# Side-chain changes in a minibinder against an Enterobacteriaceae outer membrane protein

The binder covered a long β-strand near the N-terminus of the target, an outer membrane protein from Enterobacteriaceae, along with parts of nearby strands and loops. The 63-residue minibinder laid its fourth strand alongside this target strand, pairing with it through backbone hydrogen bonds.

Target sequence, possibly one domain of the protein: MPGNSAWGGRVTLTLTKLFTPNIKGDMGFVYQGPFERGNQDVKRGNEFQWNTQVRYMFSDLPLDLGLESAYSNNASGTKKLSNGSVINNHSGTTEWVVGPSFNIAVDSLKLWFGAGAFFPVMQEAKSPTKMEDVRWEFKIGKTW

Starting binder: GIVLVPRFTFKDADGNELTLILKIEIDTDDPDYPSVTIELRIYNEDGTVIFSATLEIAFFREN

Co-folded model of the target and the binder:
């Protein structure tokens, strides 16, 4: 359908390094956003994410402990007015959280459980929506 | 899609033998989401991945 969709681009980079048999580091970057305006002449702001973690993996236990850092920035978008002017819509956000996490496996059941607690180092949002002081994450998965 | 997977071996500064596998994939099966992915993995002598990196460049169509 002509005129309603916007093309965009994404660059993703992930890195993993095993420093010792027991210590692994991970890092990820994402940069993405639209090349053109979408509906109602709004162009979304670009998004940048930078995530990193260091994990200690026990030799004799199916357990690892991690320290994680997650940073994201969403730039404010713009709107093109009927008179041709382009204005900032003040939609930008920044969030940076850091915290501990763990993963544990039950190999006989091929299950993994993970949990973490993440503390804001930086938070900024245009919305009056209140952000939590601490973000709790819980994960469970199955592998073959 | 086009997939290339060249393989190389080399030694680190301590003399350990390492294997590098590079995977290059070009995916245009979905015309609304073409992408190129480059993946690098380095294995030690035991077959453990000691380093990996993945770069994806993608284009997407959204409403």
């Amino acid at each position: 359908m002509p005129g309603n969709s916007a093309w965009g681009g994404r660059v993703t980079l992930t890195l993993t390094k095993l420093f010792t048999p027991n210590i692994k580091g991970d890092m990820g970057f994402v940069y993405q956003g639209p090349f053109e305006r979408g509906n109602q002449d709004v162009k979304r702001g670009n998004e940048f994410q930078w995530n990193t973690q260091v994990r200690y993996m026990f030799s004799d236990l199916p357990l690892d402990l991690g320290l994680e850092s997650a940073y994201s920035n969403n730039a404010s978008g713009t709107k093109k007015l009927s008179n041709g002017s382009v204005i900032n819509n003040h939609s930008g956000t920044t969030e940076w959280v850091v915290g501990p996490s763990f993963n544990i496996a039950v190999d006989s059941l091929k299950l993994w459980f993970g949990a973490g607690a993440f503390f804001p180092v930086m938070q900024e949002a245009k919305s009056p929506t209140k952000m939590e002081d601490v973000r709790w994450e819980f994960k469970i998965g199955k592998t073959w | 899609g086009i997939v290339l997977v060249p393989r190389f071996t080399f030694k680190d500064a301590d003399g350990n033998e390492l294997t590098l596998i590079l995977k290059i994939e070009i995916d245009t099966d979905d015309p609304d989401y073409p992408s190129v992915t480059i993946e690098l993995r380095i294995y030690n002598e035991d077959g453990t991945v000691i380093f990996s990196a993945t770069l994806e460049i993608a284009f997407f169509r959204e409403n």

All structures and outcomes were computed, and none was measured in an experiment. Each variant was made from, and compared with, the best design so far, called the reference. Target residues are labelled as such; all others belong to the binder.

## 1. I50V and E62P

I50 paired with and packed against target L18, while E62 paired with target A6 and formed a salt bridge to target R44. The variant was predicted to bind worse. V50 kept only its backbone pairing, and P62 lost both interactions. Proline lacks an amide hydrogen for strand pairing, making it the likelier cause.

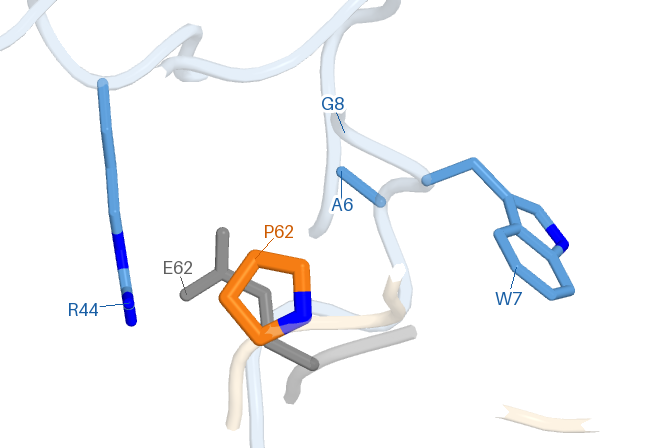
E62P beside target A6, W7, G8 and R44, with the old side chain gray, the new one orange and target residues blue. These views use one predicted model apiece and draw its polar contacts as dashes; the text goes by what most predictions agree on, which may be fewer bonds.

## 2. E56P, A58L and F60M

The original residues paired with target T12, R10 and G8, respectively, and F60 also lay across target G8, G9 and R10. Predicted binding was far worse. The binder could not be placed with confidence, so its contacts were unknown. A mid-strand proline and the loss of the aromatic ring were both plausible causes.

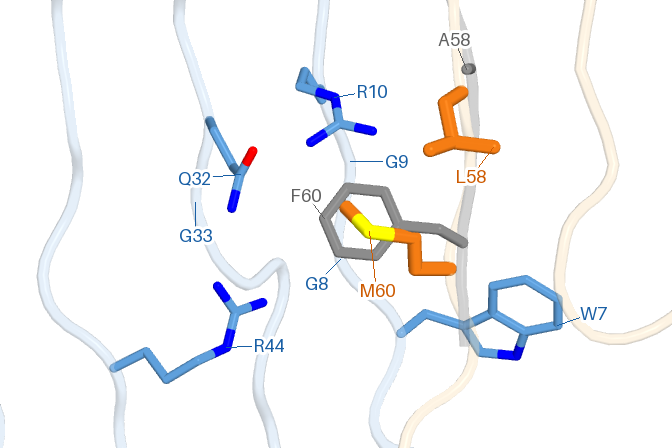
F60M and A58L near target G8, G9, R10 and Q32.

## 3. A58V and F59I

A58 paired with target R10, and F59 rested against target W7 and F35. These changes were expected to make little difference. V58 kept the pairing, I59 retained only target W7, and E62 gained a backbone bond to target S5. Both new residues favor strands, which may explain the tolerance.

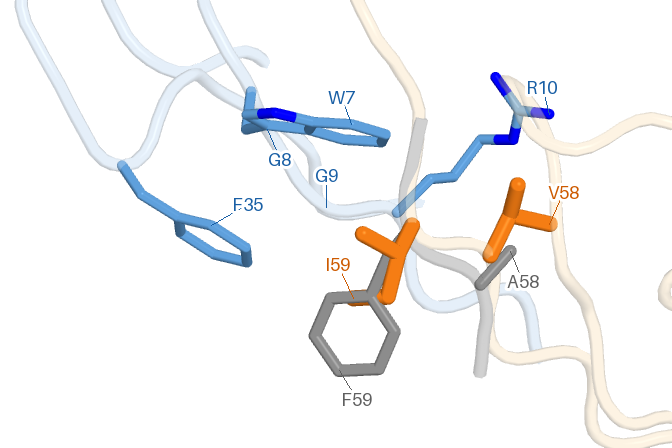
F59I and A58V near target W7, R10 and F35.

## 4. I57Q, A58R and E62N

I57 grazed target R10 and V11, A58 paired with target R10, and E62 held the salt bridge to target R44. Together the changes were expected to hurt. Pairing survived and Q57 bonded to the backbone of target R10, but the salt bridge disappeared and R58 brought a positive charge close to target R10. Less favorable electrostatics probably contributed.

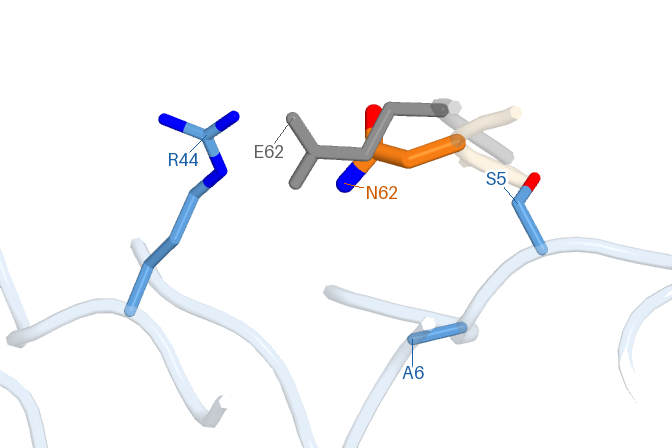
E62N beside target S5, A6 and R44.

## 5. I50L, T54S and R61F

I50 packed against target L18, T54 paired with target T14, and R61 lay against target S5 and W7. Predicted binding was about the same. F61 added contact with target A6, while packing against target L18 and, through L55, target L13 was lost. Gains and losses may have cancelled.

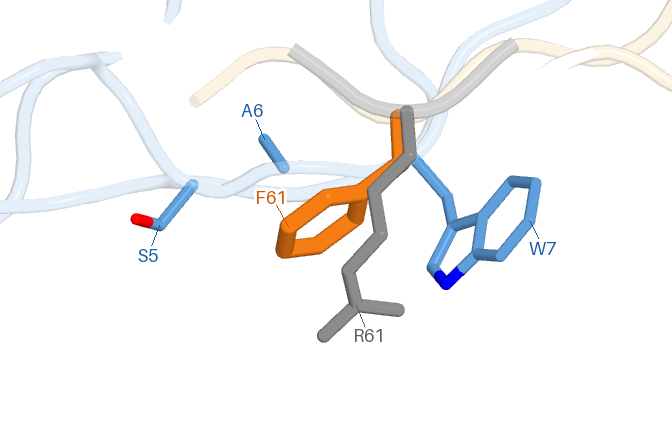
R61F beside target S5, A6 and W7.

## 6. E56S, F59K and R61F

E56 paired with target T12, F59 contacted target W7 and F35, and R61 contacted target S5 and W7. This combination was predicted to bind worse. The strand slipped by two residues, so that S56 paired with target R10 and I50 with target T16. Lysine may have been a poor match for the aromatic patch that F59 had occupied.

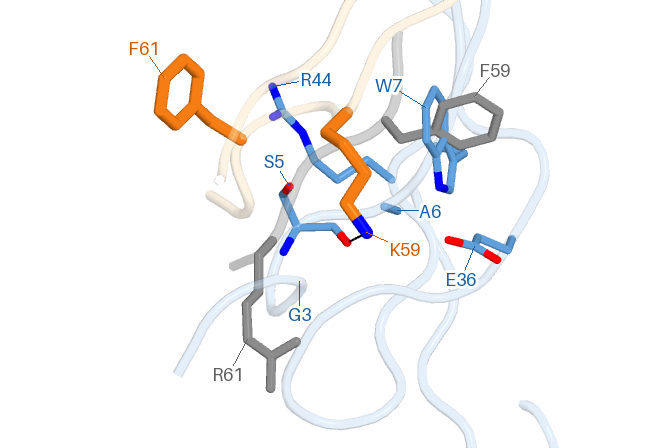
F59K and R61F near target S5, W7 and R44, with the old binder laid onto the new pose.

## 7. A53T and F59L

A53 lightly touched target T14 and L15, and F59 met target W7 and F35. The pair was expected neither to help nor to hurt. T53 bonded to the backbone of target T14 and packed against target L15. L59 kept both aromatic partners, suggesting that a hydrophobic side chain sufficed without a ring.

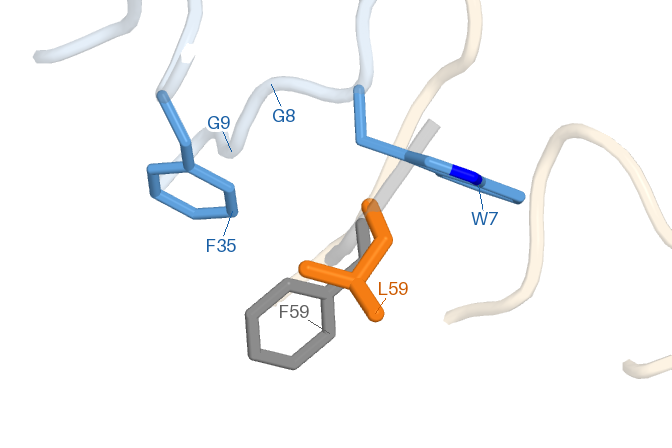
F59L beside target W7 and F35.

## 8. V49E and R61F

V49, in a loop, grazed target L18, and R61 lay against target S5 and W7. The variant was predicted to bind better and became the reference. E49 remained peripheral, while F61 covered target S5, A6 and W7. An aromatic ring plausibly suited the tryptophan, but R61F had brought no net gain in variants 5 and 6, so V49E could also have mattered.

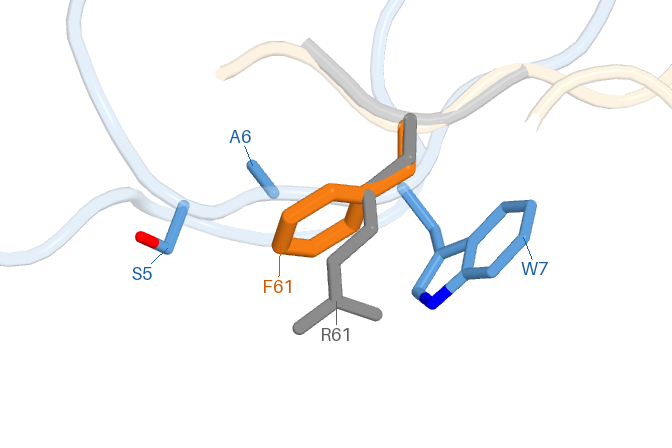
R61F with target S5, A6 and W7.

## 9. Y33F, L55A and E56A

Y33, on the third strand, hydrogen-bonded to target R10; L55 brushed target V11 to L13; and E56 paired with target T12. These changes were expected to hurt. F33 still packed against target R10 without the hydrogen bond, and A56 stayed paired. Removing polar groups near that arginine, or placing alanines within a strand, may have been costly.

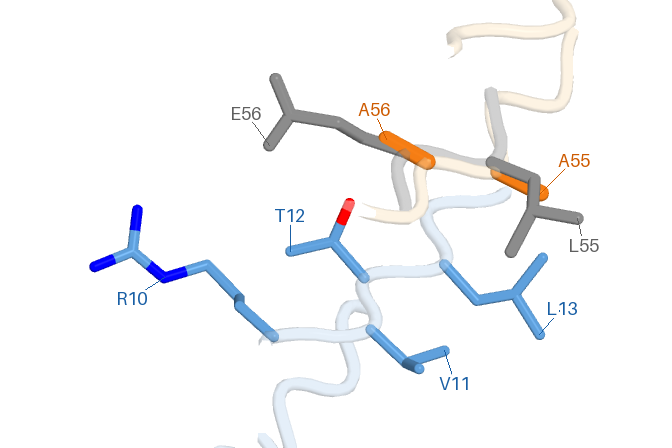
E56A and L55A along target R10, V11, T12 and L13.

## 10. F51Y, E56V and F61D

F51 leaned on target K17, E56 paired with target T12, and F61 covered target S5 to W7. Predicted binding worsened. Y51 and V56 preserved their contacts, but D61 made only glancing ones. Lost packing around target W7 was the most visible explanation, although the missing glutamate could have contributed.

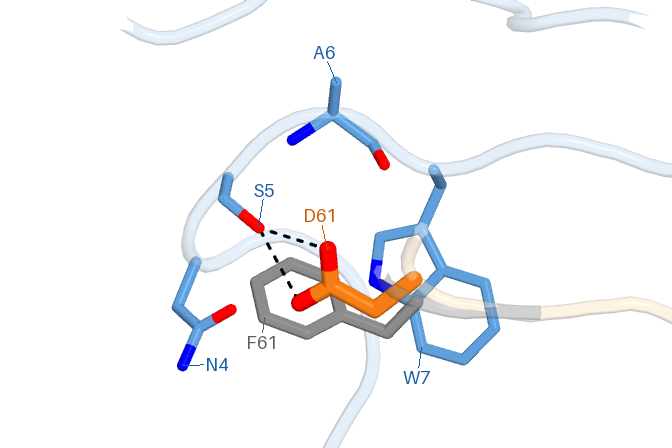
F61D beside target N4, S5, A6 and W7.

## 11. Y33F, L55H and F61R

Y33 bonded to target R10, L55 skimmed target V11 to L13, and F61 packed along target S5 to W7. The variant was predicted to bind worse. H55 packed against target V11 and L13, but F33 lost the hydrogen bond and R61 lost target A6. The added mid-strand packing apparently did not compensate.

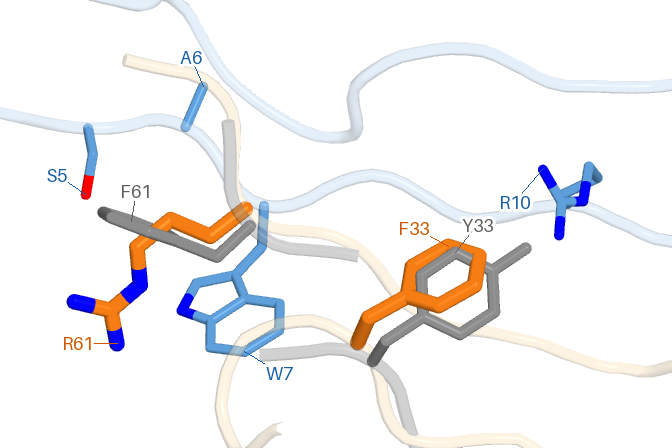
F61R and Y33F near target S5, A6, W7 and R10.

## 12. P34K, F59I and N63H

P34 grazed target W7, F59 contacted target W7 and F35, and N63 lay loosely by target P2 to S5. The changes were expected to help, and all were carried forward. K34 had no stable target contact, I59 packed against target F35, and H63 made a backbone hydrogen bond to target N4. That bond, or removing proline from the third strand, may have been responsible, but neither was isolated.

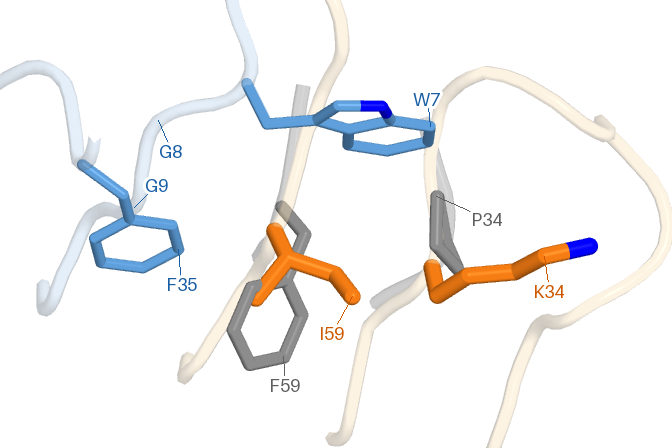
F59I and P34K near target W7 and F35.

## 13. P6R, E62Y and H63N

P6 had no stable target contact, E62 paired with target S5 and A6 and bridged to target R44, and H63 bonded to target N4. Predicted binding improved, making this the new reference. Y62 kept the pairing and packed against target A6, G8, G33, P34 and R44. The restored N63 paired with target G3, while R6 made no lasting contact. Broad aromatic packing probably outweighed the lost salt bridge.

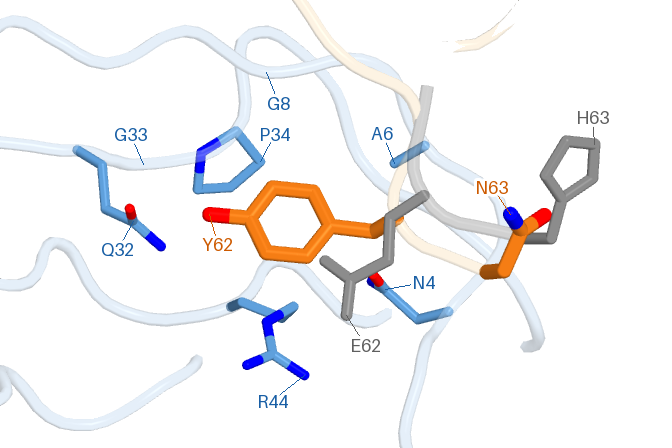
E62Y and H63N near target N4, A6, G33, P34 and R44.

## 14. E49P, E56A and F60W

E49 grazed target L18, E56 now formed a salt bridge to target R10, and F60 lay across target G8 to R10. The variant was predicted to bind far worse. W60 additionally reached target Q32, but the salt bridge vanished and Y62 no longer packed against target R44. The lost charge pair and crowding by the larger ring were possible causes; P49 remained peripheral.

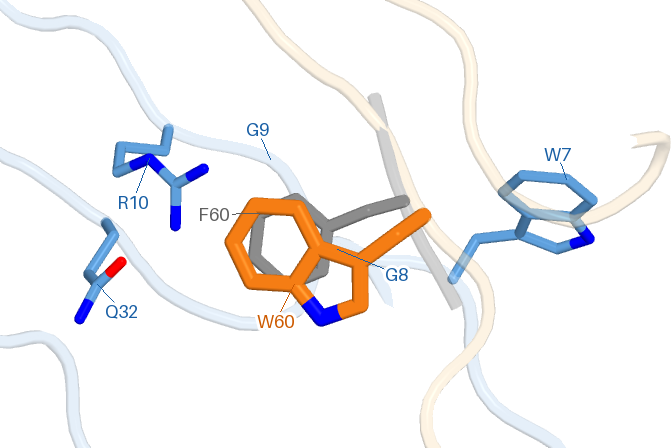
F60W beside target G8, G9, R10 and Q32.

## 15. E49L, E56R and F61G

E49 sat near target L18, E56 bridged to target R10, and F61 covered target S5 to W7. This set was expected to hurt. R56 lost the salt bridge and G61 scarcely met the target; the bonds from Y33 to target R10 and N63 to target G3 also went. Charge reversal and loss of the ring probably both contributed.

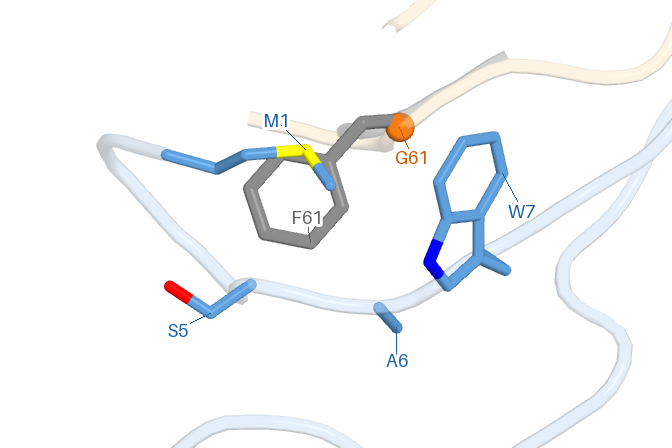
F61G beside target S5, A6 and W7.

## 16. I59Q and F60V

I59 packed against target F35, and F60 covered target G8 to R10. Predicted binding fell sharply. The strand again slipped by two residues, with V60 pairing to target A6 and Q59 resting on target W7. Since backbone bonds can form in several registers, the original side chains likely helped to select one.

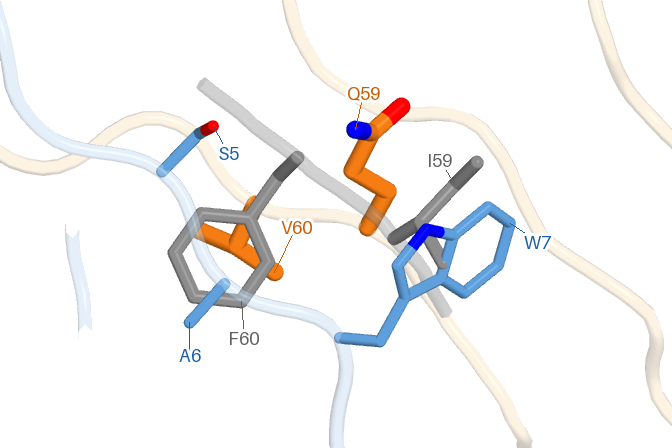
F60V and I59Q near target S5, A6 and W7, with the old binder laid onto the new pose.

## 17. K34P, F60Y and F61R

K34 had no stable target contact, F60 covered target G8 to R10, and F61 covered target S5 to W7. The variant was predicted to bind worse. Y60 and R61 gained hydrogen bonds to target Q32 and S5, respectively, but Y62 and N63 lost backbone bonds to target S5 and G3. The new polar contacts apparently did not offset a looser strand end or the restored proline.

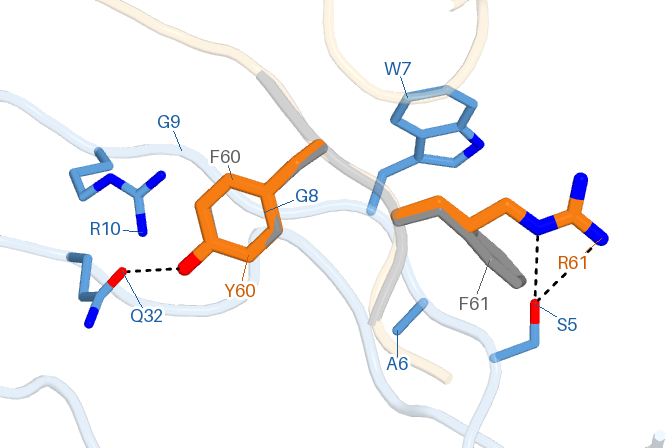
F60Y and F61R near target S5, W7, G8 and Q32.

## 18. Y33N, S52Q and A53V

Y33 bonded to and packed against target R10, S52 paired with target T16, and A53 brushed target T14 and L15. Predicted binding was essentially unchanged. N33 largely withdrew from target R10, Q52 added hydrogen bonds to target T14 and T16, and V53 made only light contact. Either Y33 was dispensable or gains elsewhere balanced its loss.

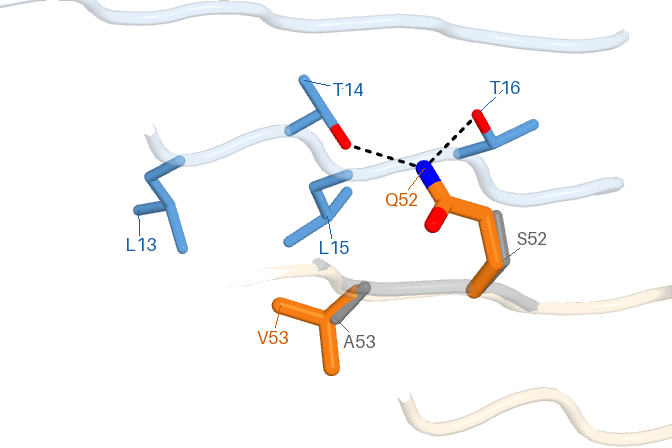
S52Q and A53V along target L13, T14, L15 and T16.

## The final design and what the predictions favored

Variant 13 was the best design and was predicted to bind far better than the start, with a confidently modelled interface. It carried P6R, P34K, V49E, F59I, R61F and E62Y.

Final binder: GIVLVRRFTFKDADGNELTLILKIEIDTDDPDYKSVTIELRIYNEDGTEIFSATLEIAIFFYN

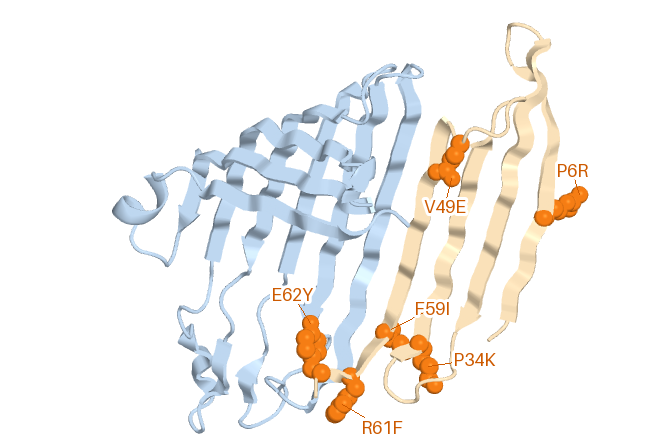
The final complex, with the target pale blue, the binder pale orange and side chains that differ from the start shown as orange spheres.

The predictions favored an unbroken binder strand paired along target S5 to L18, with most side-chain packing near the binder's C-terminus. They favored a hydrophobic residue at 59 beside target W7 and F35, phenylalanine at 60 over target G8 and G9, phenylalanine at 61 against target W7, and tyrosine at 62 reaching target G33, P34 and R44. Glutamate at 56 complemented target R10, and every variant replacing E56 or F60 was predicted to bind worse. Positions 52 to 54 appeared more tolerant.

The predictions disfavored proline in the pairing strand, positive charge at 56 or 58 near target R10, polar residues at 59, and loss of the ring at 61. Because changes always came in groups, each of these preferences remained an inference.